Interviewer: The target is a bacterial DUF2442 domain-containing protein: MDFIPHVVEAEYIKNYTIRLRFSDGSIKIVSLESYVERGGVFSSLKDKEFFKNFFIDLNTLCWPNGADIAPERLYEIGKKVSNEMLEVAYEKS

The starting binder is a nanobody: QLQLVESGGGLVQPGGSLRLSCEASGFTVSDHSMYWYRQAPGKQRELVAFILVSGSTTYADSVKGRFTISRDNAKNTVYLQMNSLRPEDTAIYYCVTIGTRNSVRRMYWGKGTPVTVSS

Predicted starting complex, target first:
């Protein structure tokens, strides 16, 4: 059993921003621009069309080329959302 | 329901060619990114080629210049043209897409079509 909640749902917002639901029920918005600039498997994420093709596997966010991000890292960098923050995020998309 | 059926695999000599087909049902291939993976015995699956909704294509370095992915929207089919085949291309080849089931994005895999390249 992990001390860190797992990713259970993910929804694309805009640009390099994804809304995540974790197994503890929390909803967080993550900005992944810093990962997009990494080399290796993350370099393909510069293409926003490819970036949108994420899926959930191994209790976290994954991409078809084998890129993934540790769920504890997503939890750490994610911004908690309120109803107000959710409304603003969707309006800006 | 989403279904992917691969065909066209077989035995071929080094330097030969094969064209793999992936017929889709339950969705329109032009509305989805489509992926070819392969898995050789004792190895992990690897992404070989993909075509995005826009039509943009990308290839693994090991197959660039030899393989071409394409789609025929009228037949709802994706192809992988494999030229200049090498023994290291021996694998089961899978057609893959990403879909949503129960509000979760997941990969959907075909049954696979085996390709053997040997003299």
């Amino acid at each position: 059993m992990d001390f860190i909640p797992h990713v259970v749902e993910a929804e694309y917002i805009k640009n390099y921003t994804i809304r995540l639901r974790f197994s503890d029920g929390s909803i967080k918005i993550v900005s992944l621009e810093s990962y997009v600039e990494r080399g290796g498997v993350f370099s393909s994420l510069k293409d926003k069309e490819f970036f949108k093709n994420f899926f959930i596997d191994l209790n976290t966010l994954c991409w078809p080329n084998g890129a993934d991000i540790a769920p504890e890292r997503l939890y750490e960098i994610g911004k908690k959302v309120s109803n107000e923050m959710l409304e603003v995020a969707y309006e800006k998309s | 329901q989403l279904q992917l059926v691969e065909s066209g695999g077989g035995l071929v000599q080094p330097g030969g060619s094969l064209r793999l087909s992936c017929e889709a049902s339950g969705f329109t291939v032009s509305d989805h990114s489509m992926y070819w993976y392969r898995q050789a015995p004792g190895k992990q699956r690897e992404l070989v080629a993909f075509i995005l909704v826009s039509g943009s294509t990308t290839y693994a370095d090991s197959v660039k210049g030899r393989f071409t992915i394409s789609r025929d929207n009228a037949k709802n089919t994706v192809y992988l043209q494999m030229n200049s085949l090498r023994p290291e291309d021996t694998a089961i080849y899978y057609c893959v897409t990403i879909g949503t089931r129960n509000s979760v994005r997941r990969m959907y895999w075909g049954k696979g079509t085996p390709v053997t390249v040997s003299s």

Where do they meet?

Designer: The nanobody's CDR2 loop lies against the target's helical residues E49 and F50, while CDR3 covers target residues N53 to I56, which lead into a strand. In CDR1, S33 and Y35 hydrogen-bond to target N53, and framework residues Y37 and L47 meet the target loop around P64. Numbering is sequential along each chain, not by an antibody scheme. All structures and effects here are computed, and none is measured. Each mutant is compared with the parent sequence, the best design so far.

Interviewer: Binder F50, in CDR2, rests against the target's own F50. What does F50Y do?

Designer: Predicted binding is improved, and Y50 enters the parent sequence. Tyrosine keeps the aromatic contact with target F50. Its hydroxyl has no evident partner, so the contacts leave the gain unexplained.

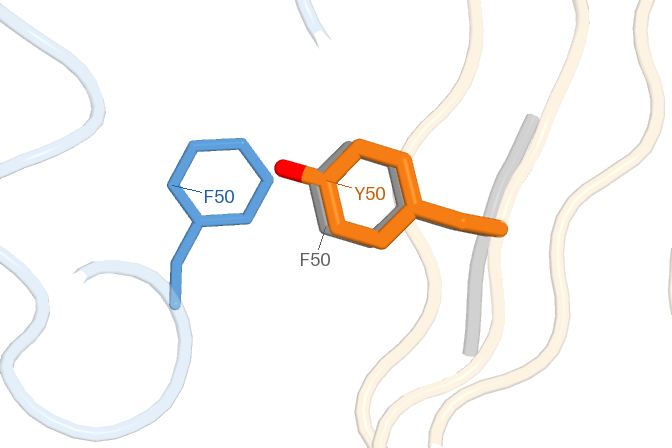
F50Y beside target F50, with the old side chain gray, the new one orange and the target blue. Each close-up shows one of several predicted models, with close polar atoms joined by dashes; a bond that most other predictions lack is treated as absent in the text.

Interviewer: V53 in CDR2 has a backbone hydrogen bond to target E49. How does V53P fare?

Designer: Predicted affinity falls. Proline touches E49, but the hydrogen bond is gone, probably because proline has no backbone NH to donate.

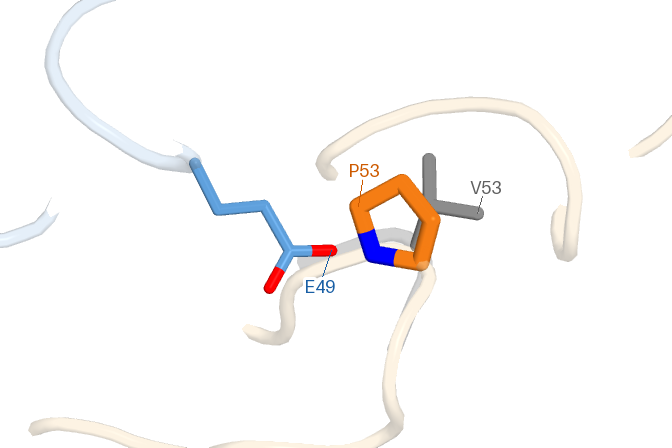
V53P with target E49.

Interviewer: I98 in CDR3 sits against target N53, F55 and P64. What happens with I98W?

Designer: Predicted binding is greatly reduced, and the mutant cannot be placed reliably on the target. A space bordered by those residues may be too tight for tryptophan's double ring.

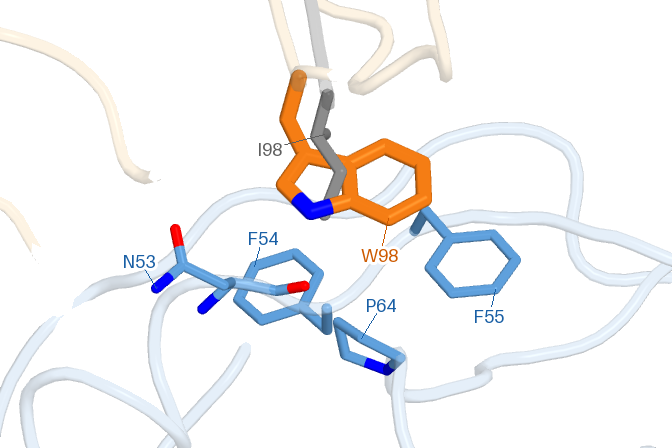
I98W with target N53, F54, F55 and P64.

Interviewer: Back at binder V53, with its backbone bond to target E49, what about V53Y?

Designer: This replacement reduces predicted binding. Tyrosine keeps the bond and lies against E49, while binder Y35 loses its hydrogen bond to target N53. The larger ring may shift the fit, though the cause is unclear.

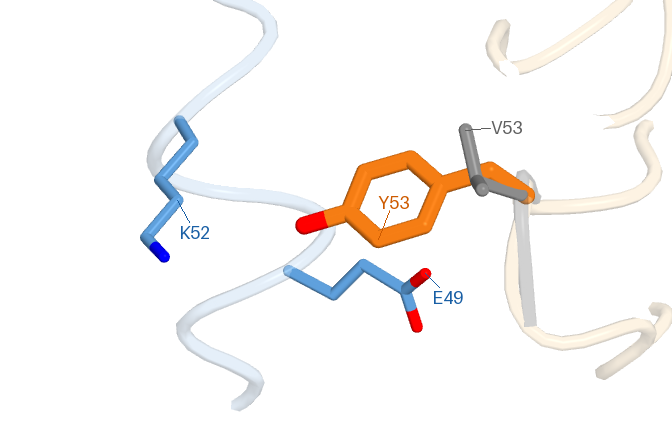
V53Y with target E49 and K52.

Interviewer: Binder Y50 meets the ring of target F50. What comes of Y50V?

Designer: Predicted affinity falls steeply, and no dependable bound arrangement emerges. Valine is hydrophobic, but likely too short to replace the broad contact between two rings.

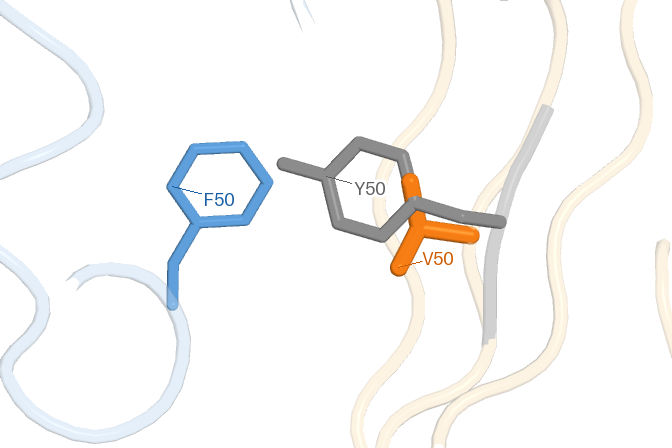
Y50V with target F50.

Interviewer: R105 in CDR3 hydrogen-bonds to the backbone of target K52 and F54, leans on F54 and F55, and pairs backbone to backbone with I56. What does R105I do?

Designer: Predicted binding is reduced. Isoleucine preserves the packing and the I56 pairing, but its hydrocarbon side chain cannot make arginine's hydrogen bonds. Losing them with nothing in return probably accounts for the drop.

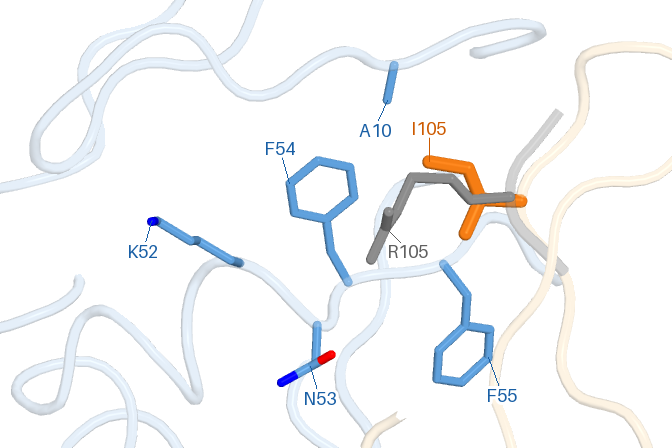
R105I with target A10, K52, N53, F54 and F55.

Interviewer: And R105Y, replacing the same arginine along target K52, F54, F55 and I56?

Designer: Predicted affinity falls here too. The packing and backbone pairing survive, but the bonds to K52 and F54 go, as does the one from binder Y35 to target N53. An aromatic ring apparently offers too little compensation.

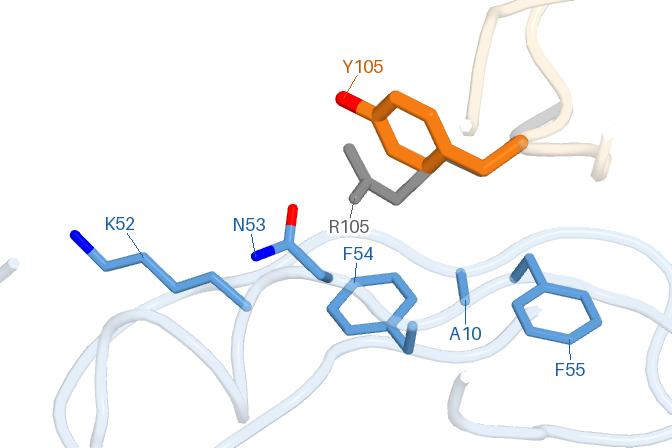
R105Y with target A10, K52, N53, F54 and F55.

Interviewer: G99 in CDR3 has no consistent contact with the target. What is the effect of G99A?

Designer: Predicted binding is essentially unchanged, so glycine stays. Alanine finds no lasting partner either, which suggests that its methyl group adds nothing to the interface. Binder V104 loses touch with target I56 at no apparent cost.

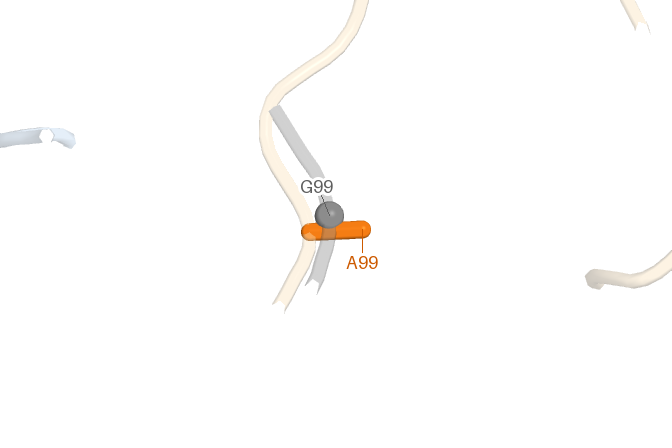
G99A, with no target residue near enough to be drawn.

Interviewer: How about Y50R, at the binder tyrosine that faces target F50?

Designer: There is a large fall in predicted affinity, and the mutant's position on the target becomes uncertain. Arginine has length, but is flexible and charged. Together with valine, it suggests that target F50 prefers an aromatic partner.

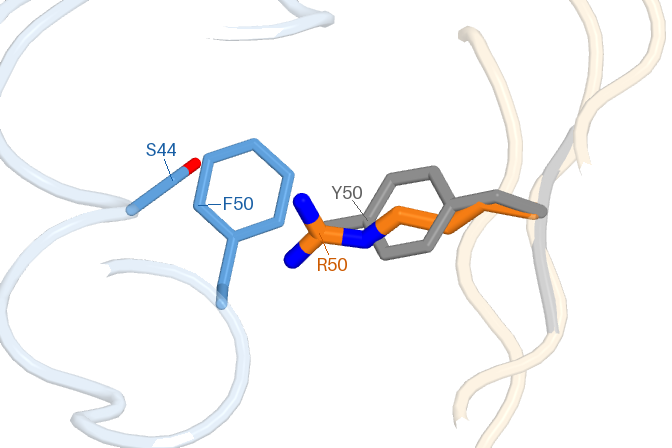
Y50R laid onto the parent sequence's pose, with target S44 and F50.

Interviewer: L52 in CDR2 lies along target E49. What follows from L52G?

Designer: Predicted binding is sharply reduced, with no trustworthy complex to inspect. Glycine removes the side chain that could cover the carbon portion of glutamate, and it may also loosen the loop that hydrogen-bonds to E49.

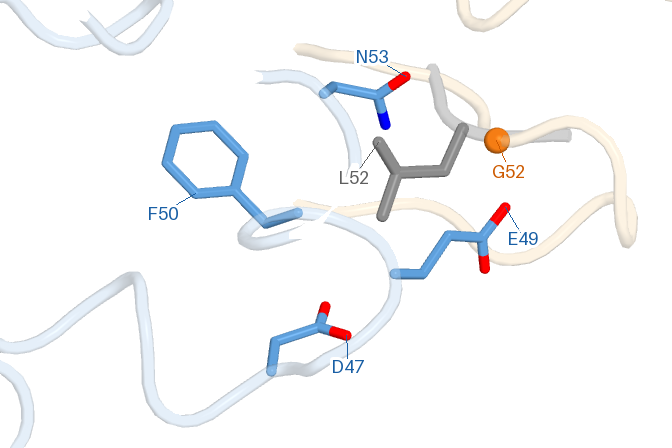
L52G with target D47, E49, F50 and N53.

Interviewer: V104 in CDR3 contacts target I56. How does V104W compare?

Designer: Predicted affinity stays about level, and the parent sequence keeps valine. Tryptophan leaves I56 and only grazes target E9, while binder L47 gains contact with target P64. The extra bulk seems to find little surface to cover.

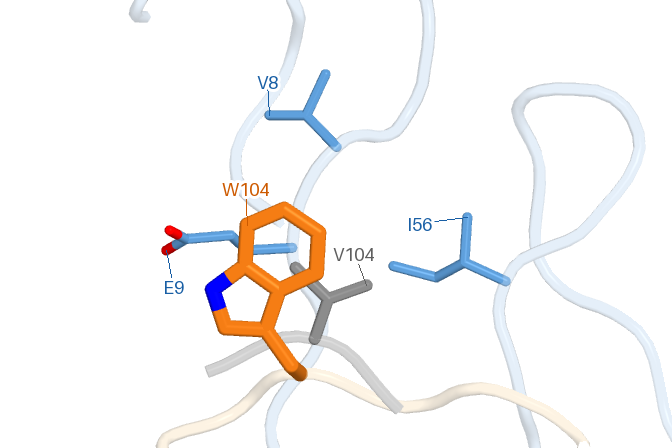
V104W with target V8, E9 and I56.

Interviewer: M107, also in CDR3, rests on target F55. What does M107L do?

Designer: Predicted affinity rises, so L107 joins Y50 in the parent sequence. The partner is still F55. Leucine is less flexible than methionine and may fit the ring more readily, although the contacts themselves show no reason for the gain.

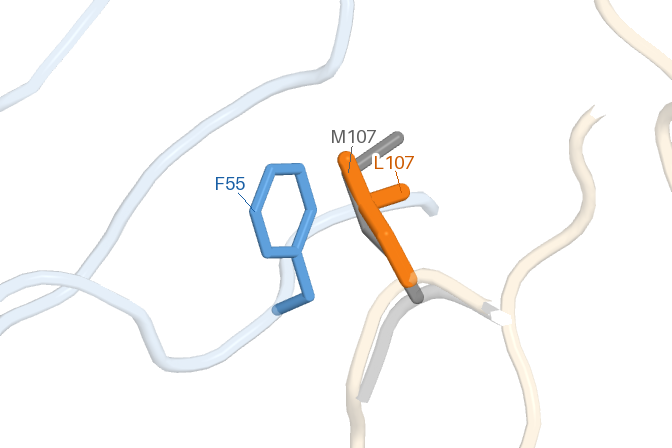
M107L with target F55.

Interviewer: In this parent sequence, binder V53 still has its backbone bond to target E49. What does V53P do now?

Designer: As before, predicted binding is reduced. Proline again touches E49 without the hydrogen bond, which supports the idea that this position needs its backbone NH.

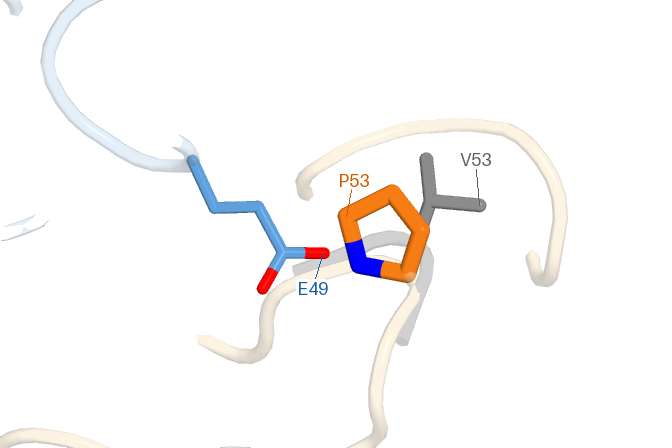
V53P with target E49.

Interviewer: S103 in CDR3 just brushes target E9. What about S103H?

Designer: It leaves predicted binding much the same, and serine is retained. Histidine also makes only glancing contact with E9, so the larger side chain apparently gains little.

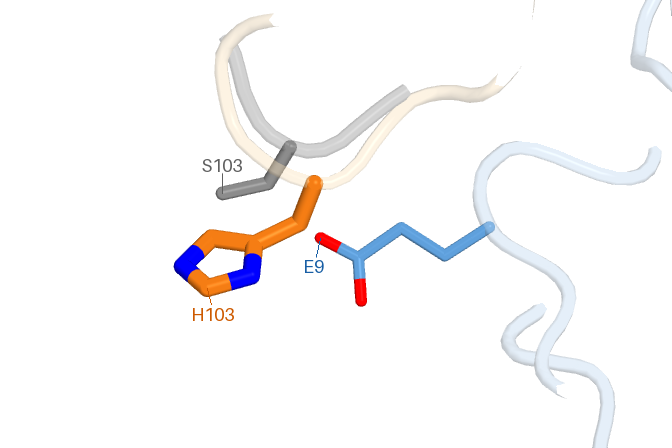
S103H with target E9.

Interviewer: Binder R105 still bonds to the backbone of target K52, F54 and I56, and sits against F54 and F55. What happens with R105P?

Designer: Predicted binding is greatly improved, and P105 is carried into the parent sequence. Proline gives up the bonds to K52 and F54, but nestles against target A10, F54, F55 and I56. The backbone bond with I56 persists, as proline's carbonyl can still accept one. Binder S103 now presses against target E9 and pairs backbone to backbone with A10. Binder L47 gains contact with target P64, while binder V104 loses target I56.

The ring probably fills a small hydrophobic hollow and holds CDR3 in a shape that suits the target strand. Isoleucine and tyrosine bring neither the wider packing nor the S103 pairing, so shape seems to matter more than hydrophobicity alone.

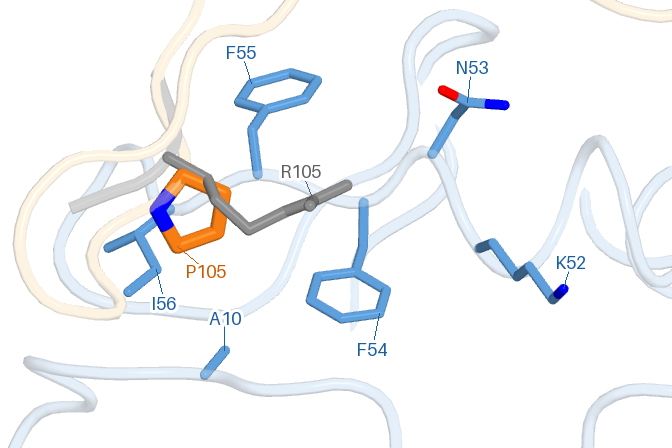
R105P with target A10, K52, N53, F54, F55 and I56.

Interviewer: With binder P105 against target A10, F54, F55 and I56, what does P105N do?

Designer: Predicted affinity falls a long way. Asparagine keeps the F55 contact and I56 pairing, and hydrogen-bonds to the F54 backbone. Binder Y35 regains its bond to target N53, and binder V104 returns to I56. However, proline's wider packing disappears, along with binder S103's hold on target E9 and A10 and binder L47's contact with target P64. The recovered contacts seem a poor exchange for proline's fit and rigidity.

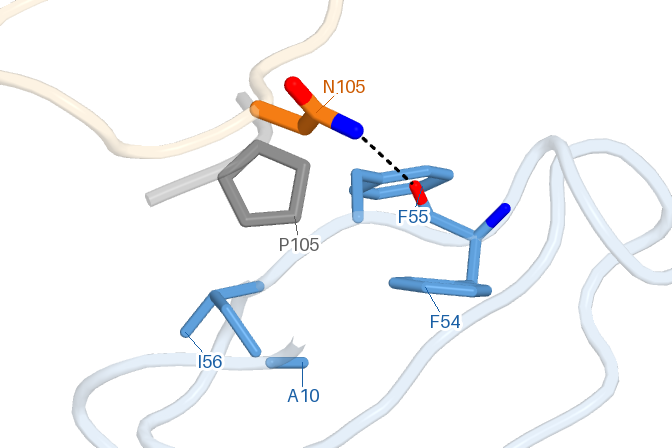
P105N with target A10, F54, F55 and I56.

Interviewer: Binder L107 lies against target F55. How does L107R fare?

Designer: Predicted binding is about unchanged, so leucine remains. Arginine keeps the F55 contact and adds a salt bridge to target D57. The cost of ordering a long, charged side chain and drawing it out of water may offset that attraction.

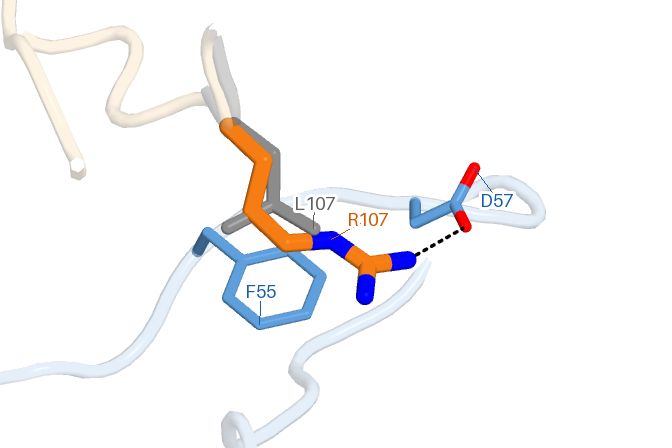
L107R with target F55 and D57.

Interviewer: Which design comes out best overall?

Designer: It is F50Y+R105P+M107L, whose predicted binding is greatly improved over the start and whose interface is modelled with confidence. Its sequence is: QLQLVESGGGLVQPGGSLRLSCEASGFTVSDHSMYWYRQAPGKQRELVAYILVSGSTTYADSVKGRFTISRDNAKNTVYLQMNSLRPEDTAIYYCVTIGTRNSVPRLYWGKGTPVTVSS

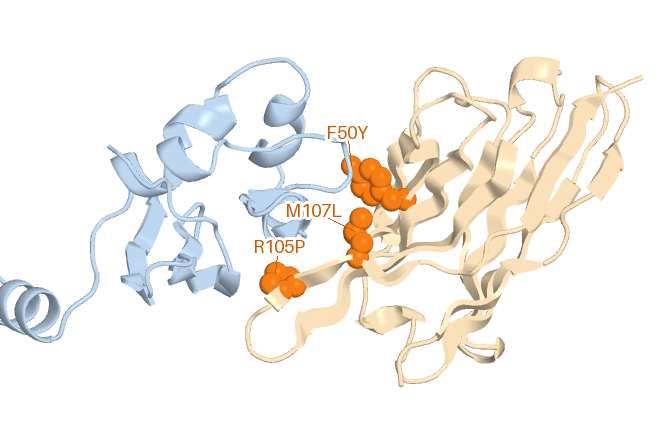
The whole final complex, with the target pale blue, the binder pale orange and the side chains of F50Y+R105P+M107L as orange spheres.

Interviewer: What does this target want from a binder?

Designer: At the target helix, the predictions favor an aromatic residue at binder position 50, with tyrosine the best tried, to meet target F50. Target E49 is held by the side chain of binder L52 and by hydrogen bonds from V53 and S54. Around target F55, they favor moderately sized hydrophobic residues in CDR3: isoleucine at 98, leucine at 107, where arginine does about as well, and especially proline at 105, accompanied by backbone pairing to target A10 and I56. Binder S33 bonds to target N53, and binder Y35, Y37 and L47 cover the target's P64 loop, though no mutant tests these positions.

The predictions argue against tryptophan at binder position 98, valine or arginine at 50, glycine at 52, proline or tyrosine at 53, and isoleucine, tyrosine or asparagine at 105. The replacements tried at 99, 103 and 104 make little difference. Proline's value appears to depend on the local backbone: it is disfavored where it removes a hydrogen-bonding NH, and favored where its ring adds packing while the backbone bond survives.